The target is a DUF1878 domain-containing protein from Bacilli, possibly one domain of a longer chain. The binder is a nanobody of 115 residues. Every effect on binding described here, like every structure, was computed by a prediction model; none was measured at the bench.

The target's sequence is MLRLKSEELITLLYHLSIMRKPFKKGIKKKHSKAEVKDFVATYQSILDKLEEVDQEAELHEINLENDEIELLRSFLPWYIGELEAEINEEQQQGLDILKTINHMLLIPA
The starting nanobody's sequence is QVQLQESGGGLVQAGGSLRLSCAASGSVESLEFETWYRQAPGKQREWVATMSRRGLEFYASSVEGRFTLSRDNAKNTVYLQMNSLKPEDTAVYYCNLRDEEEQYWGQGTQVTVSS

Folding the sequences together gives this model.
């Protein structure tokens, strides 16, 4: 179970949302059509879960399946590296928060 | 192609209200997110509030219950209504609009809350 404060949740939702198309393009280069379809569905399921939260909760509990956890464990380190390479700091918004979320995913629930 | 014009800042007494506007000069029909940040002198820029295209609204705990996001699509403008202002709300407020391809930043508007 991933437990996110509101700023952490919206940061993850923001970055996953804007990266939906680039993610698909990236995995097409290395995977079969069937694998791509499965990864895209897993990615979308994560987005849907982040959007189904109670906005008034102070702490958002997100129940991720094992394949969703593994997708994030693969995506976030790569994406954090991309953001760290950005010259324009305004494009690095939420970088520290993404690092915090990535650390959460490395700790067994 | 989108340019942002922020307005509505100024000097107000504690307990007062201001409405910040962030007007886009181009089409905003595909906006995914609208976000407000603020930066007080000598401090890091901090997140204030975000609205998603699907209508999720999140607020920093320091402003929840006092600040409200809204949008007027006909005017290509987003708003931050700030009520019950406190001296600690003094900062330059920045709007950030994000569509699927790009993000756009305003230049900032000063809000000063006197005690």

The site on the target is mostly helical. Its middle is a greasy strip of L9, I10 and L13, continued by Y14, S17 and I18. Beyond I18 the surface turns basic, with R20 and K21. On the other side lie the acidic D48 and E51 and a loop carrying V53 and Q55, while E90, Q91 and Q93 form a polar edge. In the starting model, the binder's F33 (CDR1) and W47 (framework) covered the greasy strip, along with T50 and F58 of CDR2. Its R54 and L56 met the target's E51, and its E100 in CDR3 paired with R20 and K21.

The first design carried D99E, a substitution in CDR3 that lengthened an acidic side chain without changing its charge. The binder's D99 had only grazed the target's I18. The binder with D99E was predicted to bind the target less avidly than the parent, so the parent stayed as it was. E99 made no lasting contact, and neighboring E100 lost its salt bridge with the target's R20. Losing that pairing of opposite charges may account for the result, though the contacts don't show why one extra carbon would cause it.

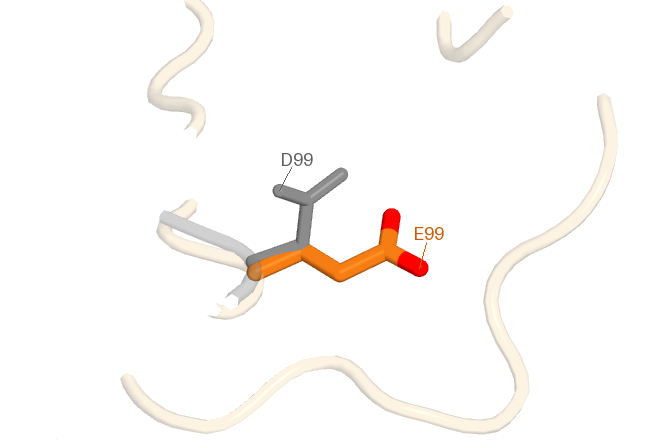
Close-up of D99E, with the old side chain in gray and the new one in orange; no target residue (blue elsewhere) is close enough to be drawn. Here and below, any dashes link polar atoms that lie close in one sampled model; only those that persist from model to model count as bonds in the text.

The next design combined R54K in CDR2 with R98A in CDR3. The binder's R54 had packed against the target's E51 and formed a salt bridge with it, while R98 had lain against Y14 and I18. Together, R54K and R98A appeared beneficial to binding in the prediction, and this design became the parent. K54 still packed against E51, A98 kept only Y14, and the binder's framework R45 picked up a salt bridge with the target's E90. Removing a positive charge near the basic R20 and K21 may have helped, but the pair was tested together and neither change can be credited alone.

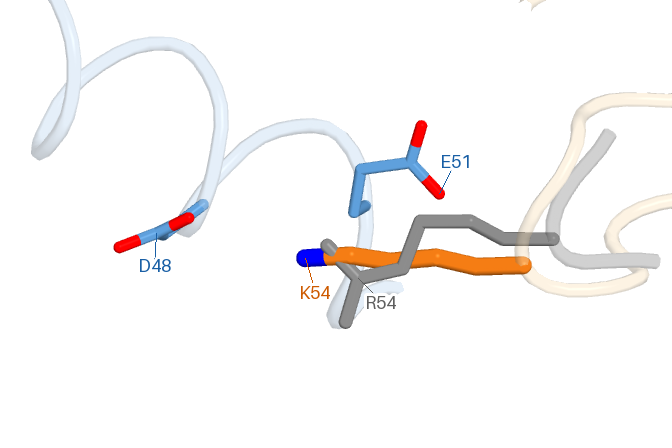
Close-up of R54K, with the target's D48 and E51 drawn.

S52D followed, placing an acid in CDR2 where the parent's small S52 had no lasting contact with the target. With S52D in place, predicted binding to the target was weaker than for the parent, and the substitution was dropped. D52 sat close to the target's E51, and F58 of the binder gave up S6 and H60 while gaining V53. Repulsion between two negative charges is the likely reason.

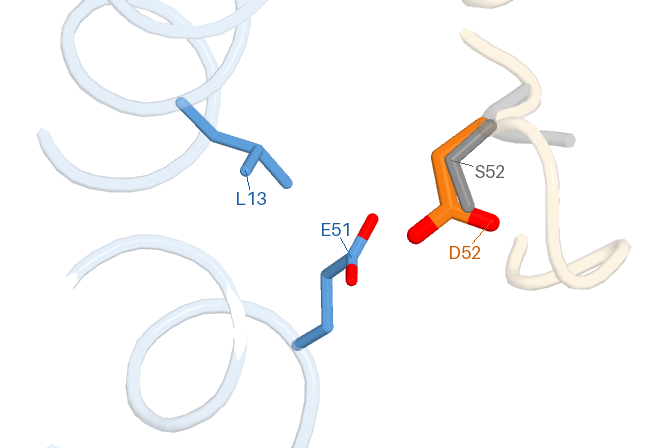
Close-up of S52D, with the target's L13 and E51 drawn.

F33L changed CDR1 at the greasy strip, where the parent's F33 had packed on the target's I10, L13, Y14 and S17. The F33L variant bound the target better, probably, by the model's estimate, and it became the parent. L33 touched only L13 and Y14, so the gain didn't come from more contact at this position. Next to it, however, the binder's E32 now packed on S17 and formed a salt bridge with R20. A smaller side chain at 33 may have left room for that pairing of opposite charges.

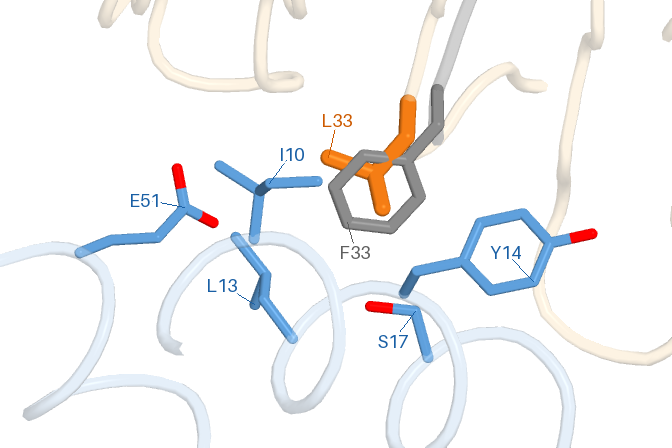
Close-up of F33L, with the target's I10, L13, Y14, S17 and E51 drawn.

Another design paired two CDR2 substitutions, T50V and F58T. In the parent, T50 packed on the target's I10, and F58 spread over L9, I10, V53 and Q55. The predicted binding of the T50V and F58T variant underperformed the parent by a wide margin, and the parent was kept. V50 still covered I10, but T58 reached only I10 and the backbone of Q55, and the binder's L56 came away from E51. The lost aromatic surface at 58 is the likelier cause, although T50V can't be cleared.

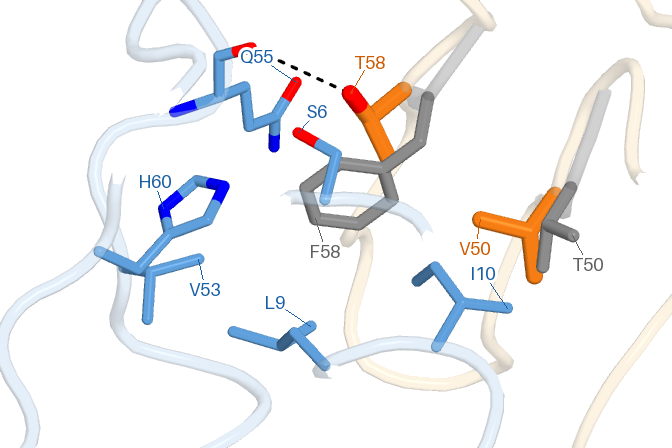
Close-up of T50V and F58T, with the target's S6, L9, I10, V53, Q55 and H60 drawn.

In CDR3, N96A was joined with D99F. The parent's N96 hydrogen-bonded to the target's Y14 and packed on it, while D99 skimmed S17 and I18. The N96A and D99F changes together hurt predicted binding badly, and neither was carried forward. A96 had no lasting contact, F99 merely brushed I18, and the binder's E100 lost its backbone pairing with R20. Losing the polar contact with Y14 probably mattered, but the two effects can't be separated.

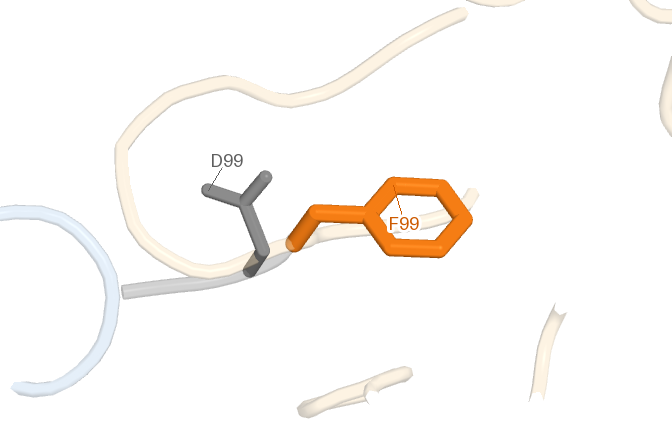
Close-up of D99F; no target residue is close enough to be drawn.

K54R then put arginine back at CDR2 position 54, where the parent's K54 packed on the target's E51. The binder with K54R was predicted to bind the target about as avidly as the parent, which was retained. R54 formed salt bridges with D48 and E52, and its backbone hydrogen-bonded to E51. Either basic side chain seems to suit this acidic patch, and the added salt bridges brought no predicted gain.

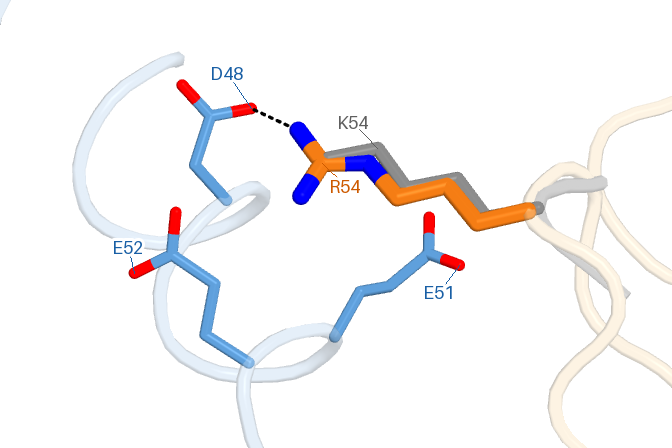
Close-up of K54R, with the target's D48, E51 and E52 drawn.

E57I replaced an acid in CDR2 with a greasy, branched residue. The parent's E57 met the target through its backbone, which hydrogen-bonded to Q55. E57I appeared inconsequential for binding in the prediction, and the parent was left unchanged. I57 made the same backbone hydrogen bond, which likely explains why the side chain mattered so little.

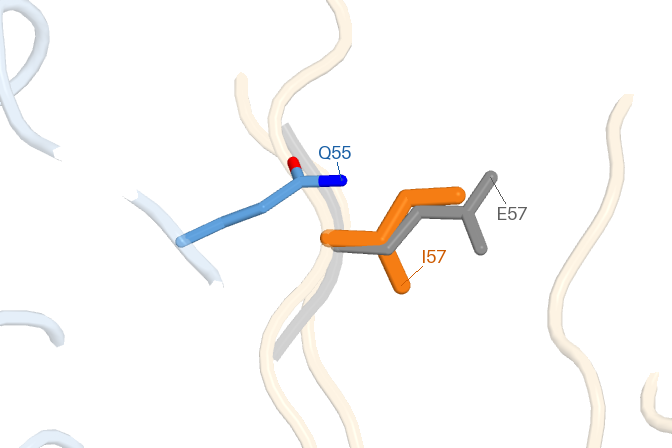
Close-up of E57I, with the target's Q55 drawn.

S52K and D99T were tried together. In the parent, S52 now hydrogen-bonded to the target's E51, while D99 still only skimmed S17 and I18. With S52K and D99T in place, predicted binding was weaker than for the parent, and the design was set aside. K52 formed a salt bridge with E51, but the binder's K54 lost its own packing there, and W105 lost Q93. T99 touched no more than D99 had. Two lysines may have been competing for one glutamate, so the new charge pair replaced a contact instead of adding one.

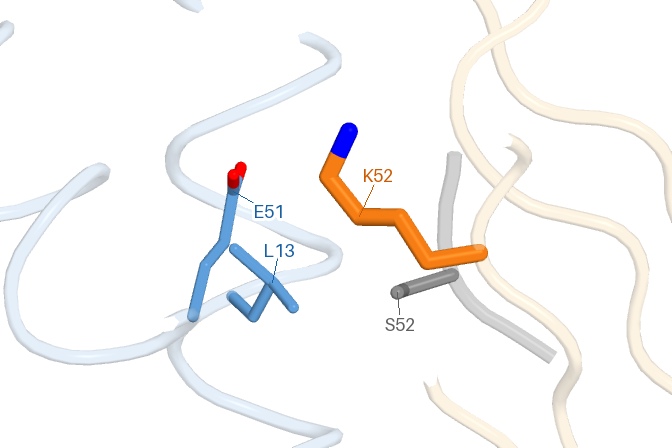
Close-up of S52K, with the target's L13 and E51 drawn.

L33I came with S52G. The parent's L33 packed on the target's L13 and Y14, and its S52 hydrogen-bonded to E51. The L33I and S52G variant bound the target worse, probably, according to the prediction, so the parent remained. I33 kept both of its neighbors, whereas G52, with no side chain to offer, hardly met E51. That points toward the lost hydrogen bond, but a cost from the branched I33 can't be excluded.

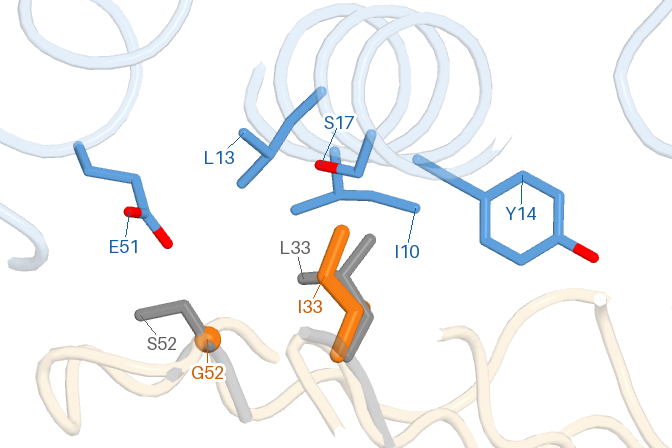
Close-up of L33I and S52G, with the target's I10, L13, Y14, S17 and E51 drawn.

T50W and A98Y introduced two large aromatic residues at once. The parent's T50 packed on the target's I10, and its A98 on Y14. The predicted binding of the T50W and A98Y variant fell far short of the parent's, and the parent stood. The whole pose shifted: W50 moved onto L13, Y14 and S17, Y98 met I18 and Q91, and the binder's L33 left L13. There was probably too little room for this much added bulk, though the design doesn't say which residue did the harm.

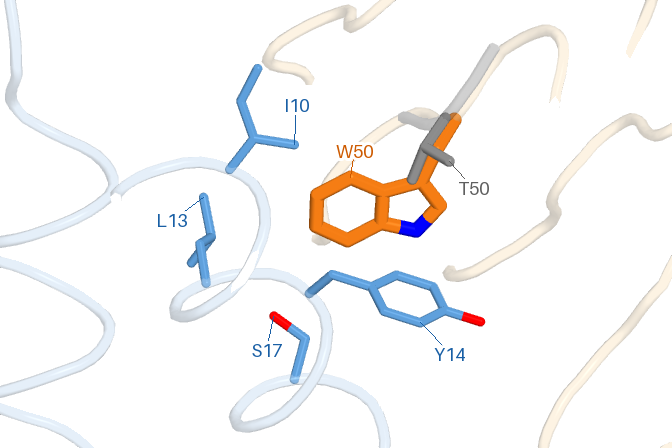
Close-up of T50W, with the old binder laid onto the new pose and the target's I10, L13, Y14 and S17 drawn.

L56Q made a greasy CDR2 position polar. The parent's L56 packed on the target's E51 and Q55. The L56Q change hurt predicted binding, and it was not kept. The side chain of Q56 hydrogen-bonded to the backbone of V53 and still packed on Q55, but it no longer covered E51. Elsewhere, the binder's W47 lost I10 and S52 lost its hydrogen bond to E51. The new polar contact apparently didn't repay the lost greasy packing.

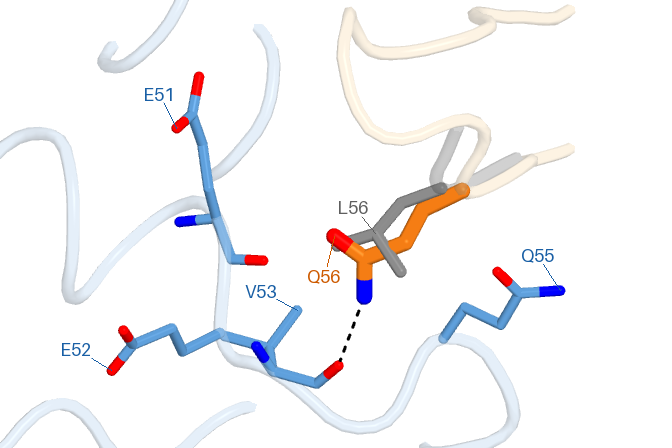
Close-up of L56Q, with the target's E51, E52, V53 and Q55 drawn.

L56W tested the same position with a large aromatic, again in place of the L56 that packed on the target's E51 and Q55. The binder with L56W was predicted to bind the target far less avidly than the parent, which was kept. The side chain of W56 hydrogen-bonded to the backbone of E51 and packed on Q55, yet the binder's S52 lost E51 and F58 lost Q55. The extra size probably disturbed those neighbors.

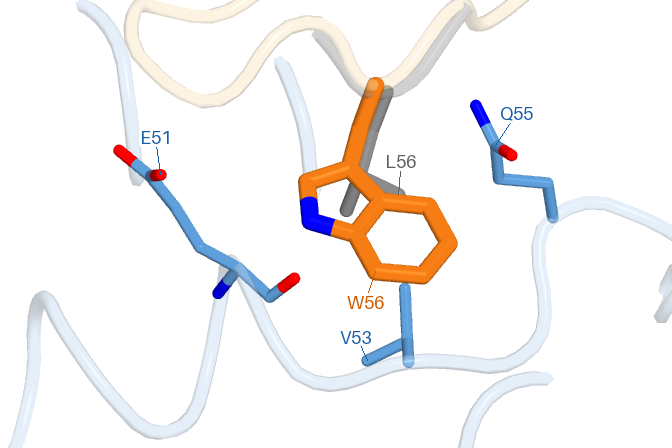
Close-up of L56W, with the target's E51, V53 and Q55 drawn.

S52Y in CDR2 was combined with Q103I in CDR3. The parent's S52 hydrogen-bonded to the target's E51, and its Q103 hydrogen-bonded to Y14 and Q91 while packing on Y14. Together, S52Y and Q103I appeared strongly detrimental to binding in the prediction, and the parent was unchanged. Y52 gained contacts with L13, S17 and E51, but I103 could no longer hydrogen-bond and only grazed Y14 and Q91. The binder's E32 also lost its salt bridge with R20. Lost polar contacts may outweigh the new aromatic ones, without showing which substitution was at fault.

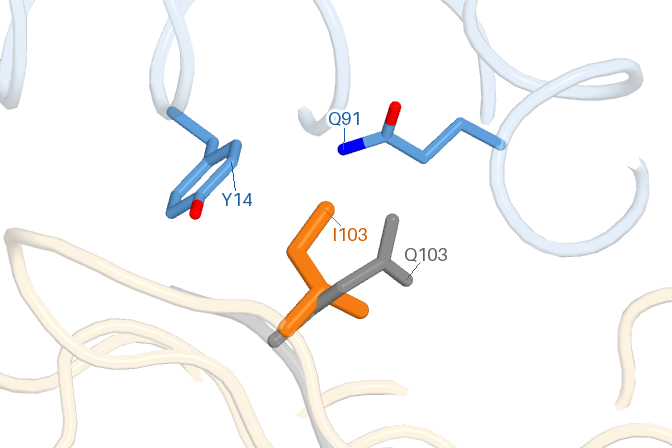
Close-up of Q103I, with the old binder laid onto the new pose and the target's Y14 and Q91 drawn.

D99T and E100D changed neighboring CDR3 residues. The parent's D99 skimmed the target's S17 and I18, while E100 packed on R20 and K21, formed salt bridges with both and paired with them through its backbone. With D99T and E100D in place, predicted binding was stronger than for the parent, and this design became the new parent. D100 kept both salt bridges but lost the backbone pairing with R20, and T99 touched no more than before. The shorter acid evidently still suits the basic patch, but the contacts don't explain the gain or divide it between the two changes.

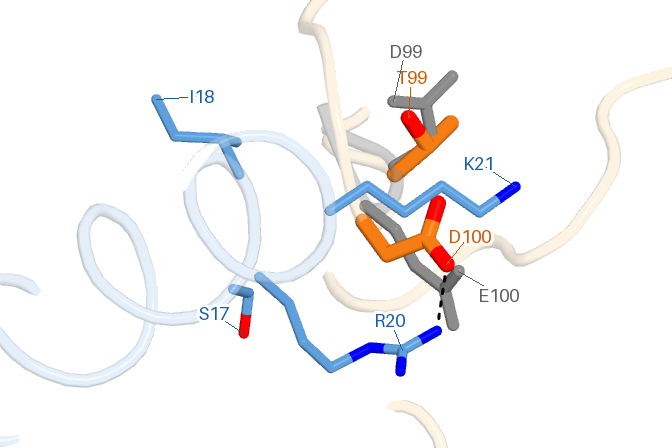
Close-up of D99T and E100D, with the target's S17, I18, R20 and K21 drawn.

A98V and E102V then made CDR3 greasier. The parent's A98 packed on the target's Y14, and its E102 only brushed I18. The A98V and E102V variant bound the target worse, probably, in the model's view, and was not carried forward. V98 reached I18 as well as Y14, but V102 had no lasting contact, and the binder's D100 lost its salt bridge with R20. The weakened charge pairing is a plausible reason, though either valine could have caused it.

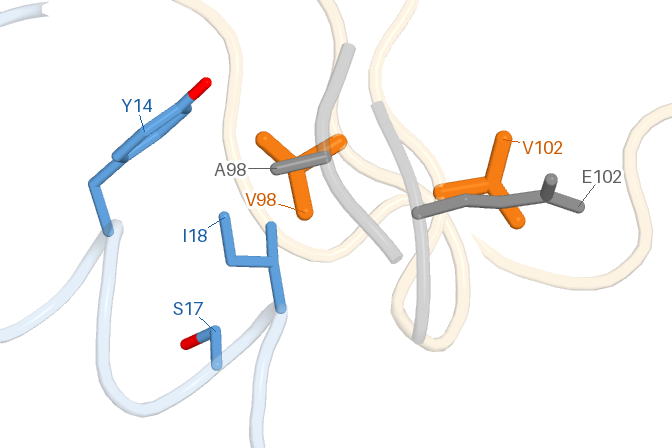
Close-up of A98V and E102V, with the target's Y14, S17 and I18 drawn.

T50F put an aromatic at position 50 on its own, where the parent's T50 packed on the target's I10. The predicted binding of the T50F variant underperformed the parent by a large margin, so the parent was retained. F50 covered both I10 and L13, but the binder's W47 lost S6 and E32 lost S17. The added bulk probably displaced its surroundings, costing more than the larger greasy contact returned.

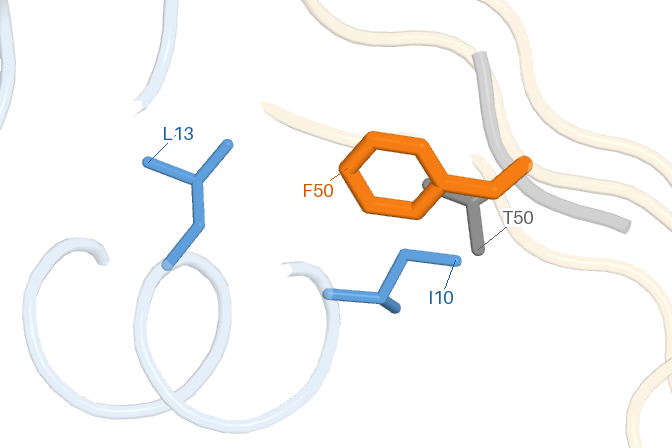
Close-up of T50F, with the target's I10 and L13 drawn.

The best design overall was therefore the parent carrying R54K, R98A, F33L, D99T and E100D, with predicted binding far stronger than that of the starting nanobody.

Its sequence is QVQLQESGGGLVQAGGSLRLSCAASGSVESLELETWYRQAPGKQREWVATMSRKGLEFYASSVEGRFTLSRDNAKNTVYLQMNSLKPEDTAVYYCNLATDEEQYWGQGTQVTVSS

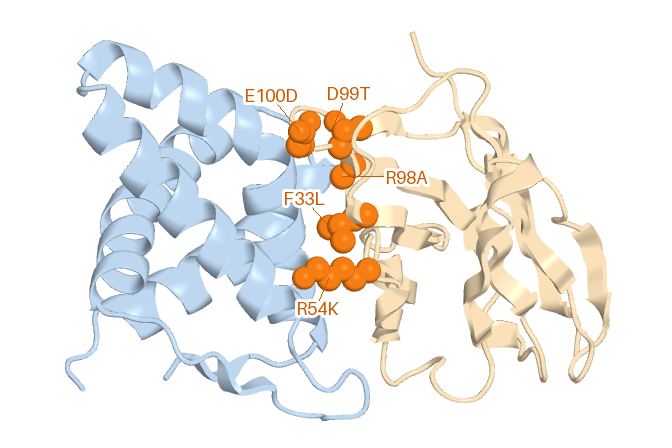
The whole final complex, with the target in pale blue, the binder in pale orange, and the side chains that differ from the start shown as orange spheres.

On these predictions, the target favors a binder that covers its greasy strip with side chains of fitted size. W47 and F58 supply the broad aromatic surface there, and shrinking F58 is best avoided, although it was tested only alongside T50V. Position 33 favored leucine over phenylalanine. Position 50 favored a small residue: phenylalanine alone was strongly unfavorable, and tryptophan fared no better in a paired design. Position 56 favored leucine, with glutamine costing less than tryptophan.

Charge matters at both ends of the site. The target's R20 and K21 call for acids in CDR3, a role filled by D100 and E101, and substitutions that disturbed these pairings tended to go with weaker predictions. The acidic patch around E51 accepted lysine or arginine at position 54 equally well. At position 52, serine did best; aspartate alone was unfavorable, and lysine, glycine and tyrosine each appeared in weaker designs, but always with a second change. N96 and Q103 seem worth keeping for their polar contacts with Y14, with the same reservation. Alanine at 98 sat in the best design, and the larger residues tried there came in weaker pairs. The side chain at 57 looks free to vary, since its contact runs through the backbone. More contact was not a reliable guide: several substitutions gained some and were still predicted to bind less well, usually while neighboring contacts were lost.